The target was a bacterial EVE domain-containing protein.

Target sequence: MNYWLVKSEPDKYGWSHFTAQGRAVWDGVRNYQARNNLVAMQVGDQVLFYHSVTNPGVVGLATVVREAYPDPTAPDDPRWRVVELEPVMPLTRPVSLAQIKAEPMLGNIALIKQSRLSVMPIRPDEFELIVKLGMSV

Starting minibinder sequence: SEELKEKVQDHFVKFYLGLLEGKEEGYEKMKNLLIDTARKEGDIELAFQFLKLIKEVFKMNKKERVREILKKLIKEVDKELKKIEKEDKNQ

Here is the predicted structure of the unmutated complex.
Amino acid sequence: MNYWLVKSEPDKYGWSHFTAQGRAVWDGVRNYQARNNLVAMQVGDQVLFYHSVTNPGVVGLATVVREAYPDPTAPDDPRWRVVELEPVMPLTRPVSLAQIKAEPMLGNIALIKQSRLSVMPIRPDEFELIVKLGMSV
Amino acid sequence: SEELKEKVQDHFVKFYLGLLEGKEEGYEKMKNLLIDTARKEGDIELAFQFLKLIKEVFKMNKKERVREILKKLIKEVDKELKKIEKEDKNQ
């Protein structure tokens, strides 16, 4: 079981659009590190859905439902891969980037250390803490 | 107490994440912790606060098996908390 975070601009493809669709092809990734992370995903892996740019933060949980295959938006270029994700649940309260930066245990999270990376691995303890912050009484 | 609240929250998050991974162990421990929060620790208000959170998670969750397990937990805990609440009022 692996844990991931994916970024999406909410004005272009936000949590609400994702849930209305029910299933997303995570296409258009053109960074080699992000592509390698997609290739490492397995069905059942858990994914944090992160809104970038506007009100940045983790807003929901998703799961991998199809492993990597060629990106249909680059049909003549076999380098690029997509996975398919399904929404699981919105967090009961979004976990803002500011909250994440304020947590000592999250200080080395790839979200902070590699701010341009759009698909990244998350450690199990990092994943658990973010979910805990987003599901509080 | 804040320590009790942290303990219950930690257990619920671990239980819930386990459900997402297809693990169903820990159901009885989670149920008993919620009931014991009210009965042994005397904090029925905190127990109801967590029941409310679990109901929110149930409503928002899209995985049917997880929903079924949470629904059962909610029903059993709600029944026991209301029983405890009635016992306290009849004192």
């Amino acid at each position: 079981m692996n844990y991931w975070l994916v970024k999406s601009e909410p004005d272009k493809y936000g949590w609400s659009h994702f849930t209305a669709q029910g299933r997303a092809v995570w296409d258009g990734v053109r960074n080699y590190q992000a592509r390698n992370n997609l290739v490492a995903m397995q069905v059942g892996d858990q994914v944090l859905f992160y809104h970038s740019v506007t009100n940045p933060g983790v807003v929901g949980l998703a799961t991998v439902v199809r492993e990597a295959y060629p990106d249909p938006t680059a049909p003549d270029d076999p380098r690029w891969r997509v996975v398919e994700l399904e929404p699981v649940m919105p967090l009961t309260r979004p976990v803002s980037l500011a909250q994440i930066k304020a947590e000592p245990m999250l200080g080395n999270i790839a979200l902070i250390k590699q701010s341009r990376l759009s698909v990244m691995p998350i450690r199990p303890d990092e994943f658990e803490l973010i979910v805990k912050l987003g599901m509080s009484v | 107490s804040e320590e009790l609240k942290e303990k219950v929250q930690d257990h619920f998050v671990k239980f819930y994440l386990g459900l997402l991974e297809g693990k169903e162990e820990g159901y009885e421990k989670m149920k008993n912790l919620l009931i014991d929060t009210a009965r042994k620790e005397g904090d029925i208000e905190l127990a109801f606060q967590f029941l409310k959170l679990i109901k929110e998670v149930f409503k928002m969750n899209k995985k049917e098996r997880v929903r079924e397990i949470l629904k059962k937990l909610i029903k059993e805990v709600d029944k026991e908390l209301k029983k405890i609440e009635k016992e306290d009022k009849n004192q």

All structures and outcomes described here were computed, not measured, with each design judged at its predicted interface.

## Round 1: V13G+N61S

V13, in binder helix 1, rested against target V131 and K132, while the binder's loop residue N61 only grazed target V88 and M89. V13G+N61S ranked far lower than the starting design, which remained the parent. The variant could not be placed reliably on the target. Glycine removes a hydrophobic side chain and tends to destabilize helices, making it the likelier cause, although the two mutations were not tested separately.

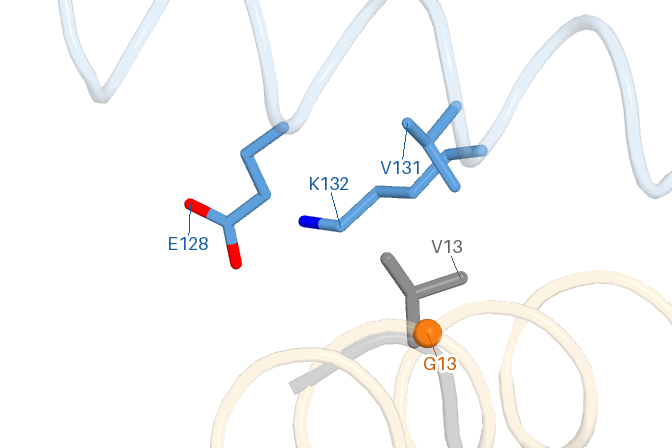
V13G is shown near target E128, V131 and K132, with the old side chain in gray, the new residue in orange and target residues in blue. These views use one predicted model apiece and draw its polar contacts as dashes; the text counts only contacts that most of the models share.

## Round 2: V13I

V13I added one carbon to the side chain facing target V131 and K132. It was predicted to be harmless, and the parent was retained. I13 touched K132 but not V131, and binder F12 lost contact with target M135. Isoleucine shares valine's hydrophobicity and β-branched shape, which may explain the tolerance.

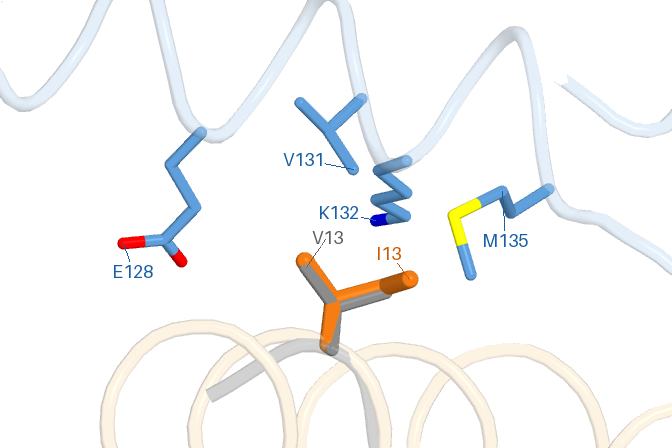
V13I is shown with target E128, V131, K132 and M135.

## Round 3: K62M

The binder's loop residue K62 lay against target P87 and formed a backbone-to-backbone hydrogen bond with target V88. K62M ranked higher and became the parent.

Methionine preserved both interactions and added packing against target T19 and V88. Elsewhere, binder L20 reached target V88, and binder K63 formed a salt bridge with target E86. A flexible, uncharged side chain probably suited this largely nonpolar patch better than lysine did.

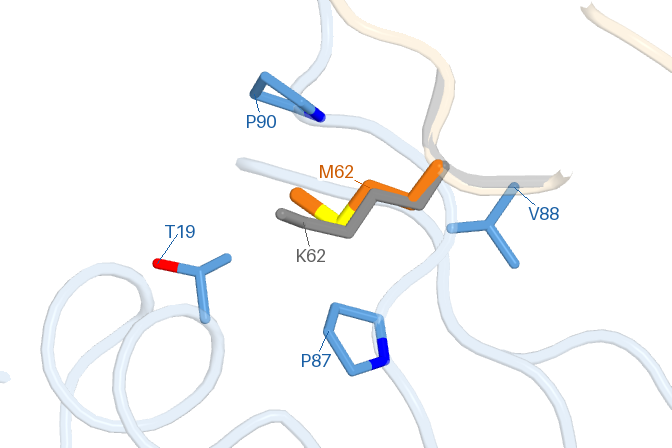
K62M is shown with target T19, P87, V88 and P90.

## Round 4: Y16A

Y16A removed a helix 1 aromatic ring that lay across target M89 and M135. The mutation was predicted to weaken binding greatly and was discarded. Alanine scarcely reached M89, and binder K14 and L17 lost their contacts with target E128. New packing by binder L20 and L53 did not compensate, suggesting that the ring was needed to cover the two methionines and seat the helix.

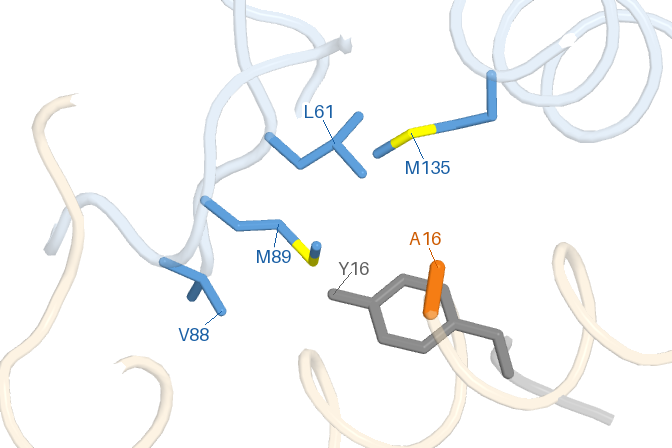
Y16A is shown with target L61, V88, M89 and M135.

## Round 5: M60E

In binder helix 3, M60 contacted target M89, P90 and T92. M60E ranked about level with the parent and was not adopted. Glutamate retained only the P90 contact, but binder L53 and E56 now met target T92. These gains may have offset the lost packing, at a position apparently exposed enough to accept a charge.

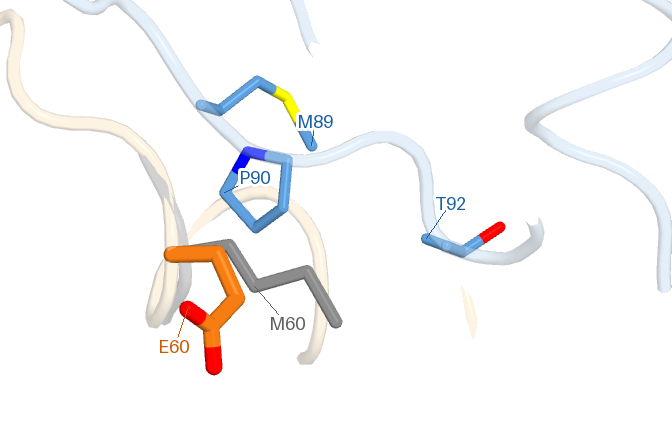
M60E is shown with target M89, P90 and T92.

## Round 6: K5A+K63T

Binder K5 leaned on target V137, while binder K63 paired with target E86 and touched V88. Replacing both through K5A+K63T was predicted to be harmful, so the lysines stayed.

Neither shorter residue held a stable contact with the target. Binder F12 also separated from target M135, and binder M60 from target T92. Lost reach and the missing salt bridge were plausible causes, but the cost could not be assigned to either mutation alone.

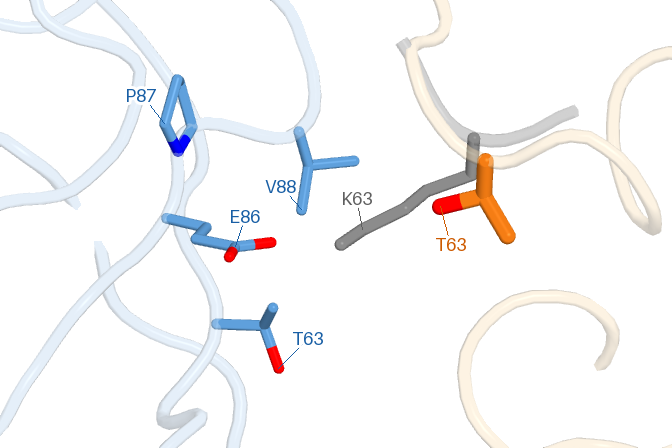
K63T is shown with target T63, E86, P87 and V88.

## Round 7: V57I

V57I slightly enlarged a helix 3 side chain that sat against target M89 and M135. The variant ranked far lower and was dropped. I57 kept only the M135 contact, and binder L20, M60 and M62 lost target Q46, T92 and T19, respectively, although binder L53 gained T92. One extra carbon in a snug site may have displaced the surrounding interface.

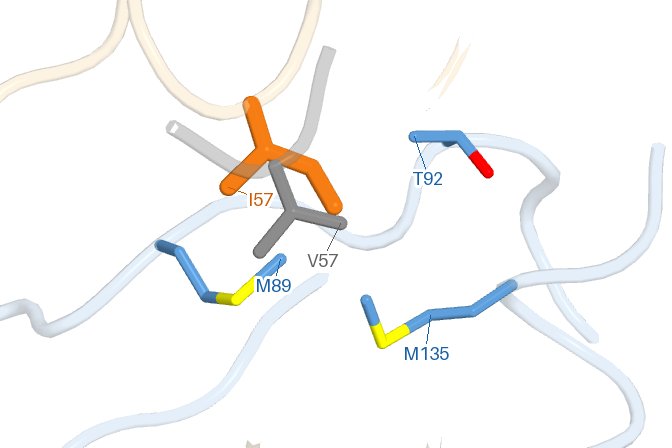
V57I is shown with target M89, T92 and M135.

## Round 8: F50Y

The ring of F50, in binder helix 3, contacted the target's terminal V137. Adding a hydroxyl through F50Y was predicted to be very harmful, and phenylalanine was kept.

Tyrosine still touched V137, but binder K5 no longer did, and binder K14 lost its packing and salt bridge with target E128. Binder Y16 and L53 gained contacts without rescuing the design. Accommodating the polar hydroxyl may have shifted the binder on the target.

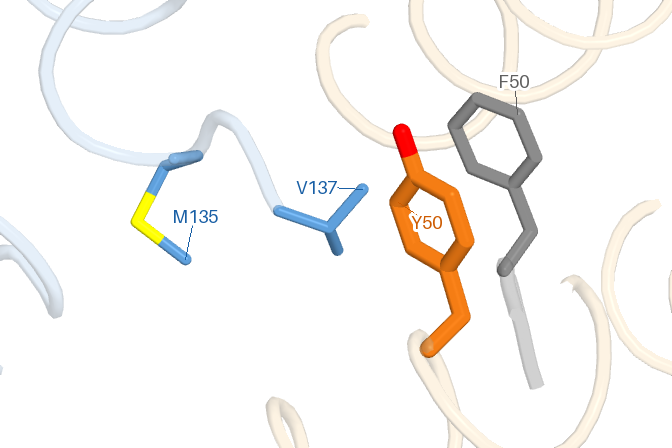
F50Y is shown with target M135 and V137.

## Round 9: E6W

E6, in binder helix 1, formed a salt bridge with target K132. With E6W, the design ranked far below the parent and was set aside. No dependable bound arrangement emerged. Tryptophan could not supply the negative charge that complemented K132, and its bulk may have added to the penalty.

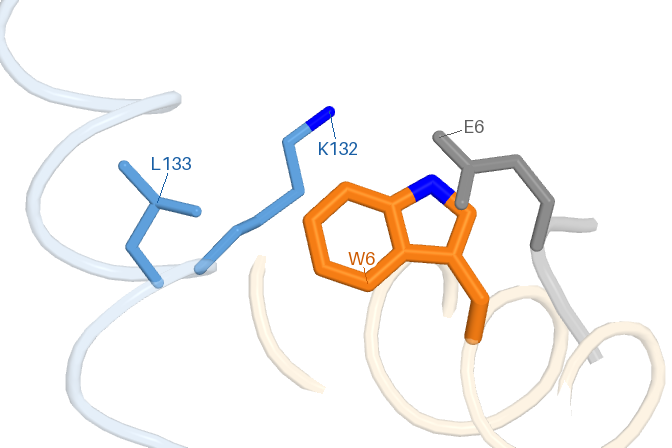
E6W is shown with target K132 and L133.

## Round 10: V13H+N61F

V13H+N61F placed rings at two binder positions, where valine met target V131 and K132 and asparagine brushed target V88 and M89. The pair was predicted to weaken binding sharply and was rejected. The modelled complex was too uncertain to assign contacts. Histidine may have been too broad and polar for the valine site, but a contribution from N61F could not be excluded.

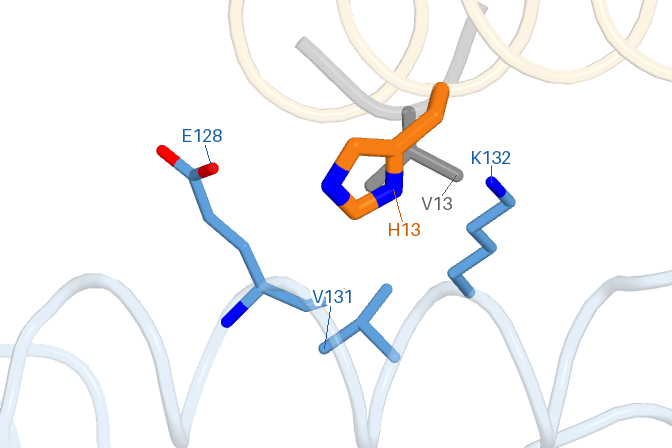
V13H is shown with target E128, V131 and K132.

## Round 11: L17Y

Binder L17 nestled against F127, E128 and V131 on a target helix. L17Y ranked much lower, leaving the parent unchanged. The prediction gave no trustworthy placement for the binder. A long, rigid ring with a polar tip probably could not fit where leucine had packed between the helices.

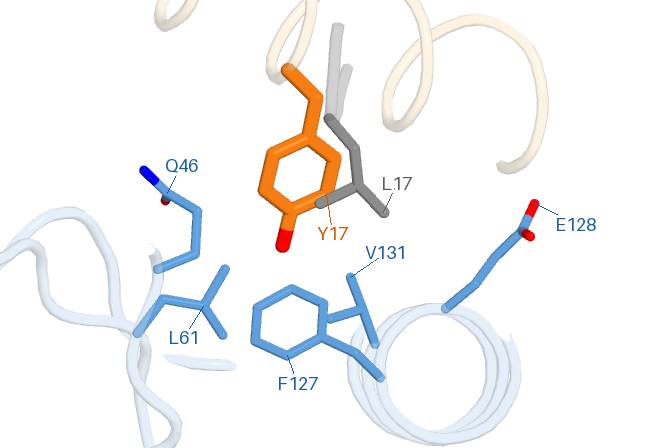
L17Y is shown with target Q46, L61, F127, E128 and V131.

## Round 12: V13K

V13K introduced a positive charge where the binder's valine contacted target V131 and K132. It was predicted to be highly harmful and was not carried forward. How this variant would sit on the target remained unresolved. Lysine probably brought too much length to a compact hydrophobic site, along with a like charge beside K132.

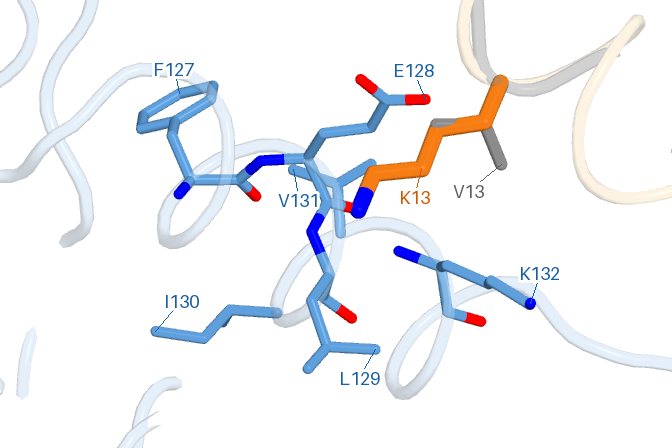
V13K, laid onto the parent's pose, is shown with target F127, E128, L129, I130, V131 and K132.

## Round 13: M60K

The parent still carried M60 against target M89, P90 and T92. M60K was predicted to be helpful, and this variant became the parent.

Lysine packed against M89 and P90, while binder E56 took up the T92 contact. Its long aliphatic stem may have preserved the M89 packing that glutamate had lost, leaving the charged tip in solvent. The contacts alone did not explain its advantage over methionine.

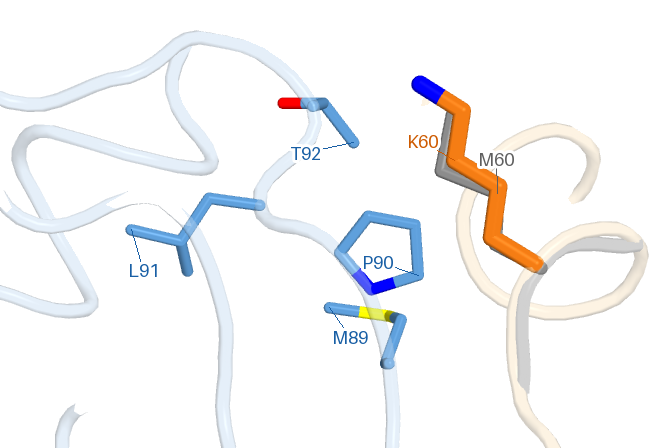
M60K is shown with target M89, P90, L91 and T92.

## Round 14: E21Q+K60R

Binder E21 touched target M1 and hydrogen-bonded to target Y3, while binder K60 lay along target M89 and P90. E21Q+K60R was predicted to strengthen binding, and both mutations passed into the new parent.

Q21 made the same contacts as glutamate, without the charge. R60 retained lysine's packing, reached target T92 and hydrogen-bonded to the backbone of target L91. Arginine's length and hydrogen-bond donors offered a plausible explanation, but neither mutation was tested alone, so the gain belonged to the pair.

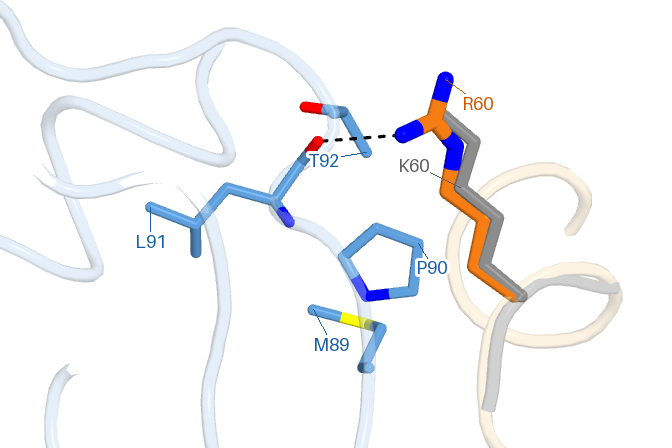
K60R is shown with target M89, P90, L91 and T92.

## Round 15: V13L

V13L lengthened the binder side chain resting on target V131 and K132 and moved its branch point outward. The variant ranked far lower and was discarded.

Leucine kept both contacts and also reached target E128, but binder F12, K14 and L17 lost their packing against target M135, E128 and V131, respectively. Because the equally large isoleucine had been tolerated in an earlier parent, shape was the likely problem: leucine may have propped its neighbors away from the target.

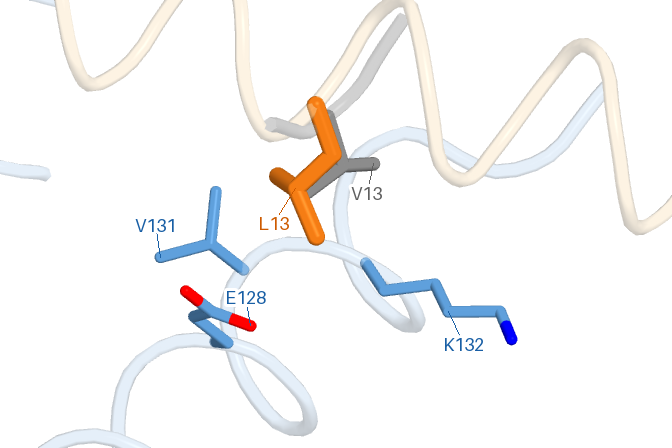
V13L is shown with target E128, V131 and K132.

## Round 16: F50V

F50V exchanged the binder ring beside target V137 for a small aliphatic side chain. It was predicted to weaken binding, and the parent was retained. Valine made only marginal contact with V137, and binder E56 lost target T92. Binder Q9 shifted its packing from target K132 to V137, while binder D10 settled against K132. Valine was probably too short to replace the ring, despite being similarly nonpolar.

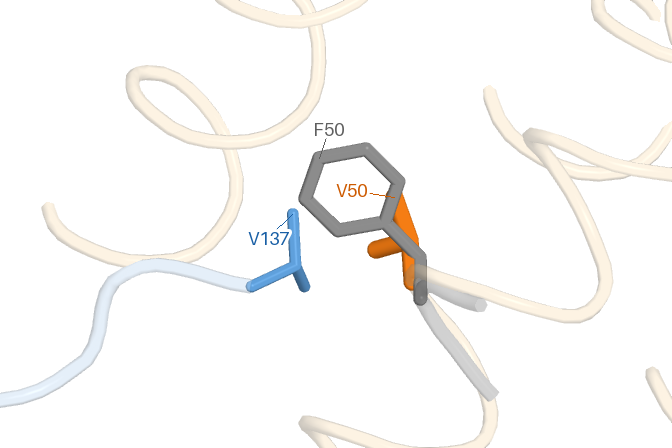
F50V is shown with target V137.

## The resulting design

The best design came from round 14 and carried E21Q+M60R+K62M relative to the start. It ranked far higher than the starting design, and its interface was predicted with confidence.

Final minibinder sequence: SEELKEKVQDHFVKFYLGLLQGKEEGYEKMKNLLIDTARKEGDIELAFQFLKLIKEVFKRNMKERVREILKKLIKEVDKELKKIEKEDKNQ

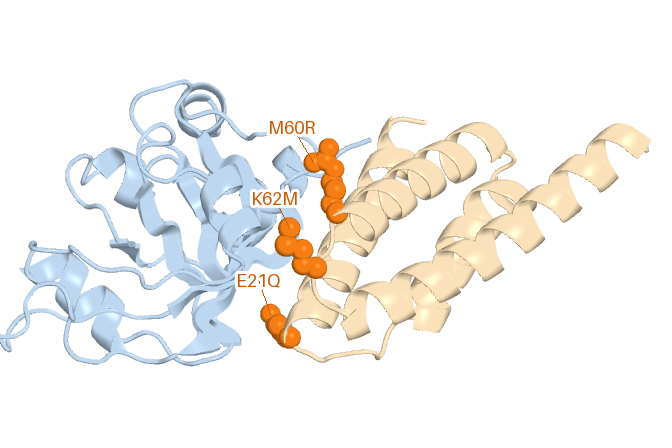
The whole final complex is shown with the target in pale blue, the binder in pale orange and the side chains that differ from the start as orange spheres.

## What the predictions favored

The predictions favored a closely fitted hydrophobic center. On the binder, this meant a β-branched valine or isoleucine at 13 and leucine at 17 against the target helix bearing V131, tyrosine at 16 and valine at 57 over target M89 and M135, and phenylalanine at 50 beside target V137. Complementary charges surrounded it, with binder E6 and D10 facing target K132, binder K14 facing target E128, and binder K63 facing target E86. Of these charged positions, only E6 was mutated alone.

The gains came at the edges. Methionine was favored at binder position 62, against target T19, P87 and V88. Position 60 favored a long, basic side chain along target M89 to T92, with arginine ranking highest in combination with glutamine at 21.

The predictions argued against shrinking the binder's rings at 16 and 50, adding a hydroxyl at 50, enlarging 17 or 57, placing leucine or lysine at 13, trading E6 for a bulky aromatic, or shortening K5 and K63 together. In the center, even chemically conservative mutations could carry a large predicted cost, so preserving shape appeared to matter as much as preserving hydrophobicity.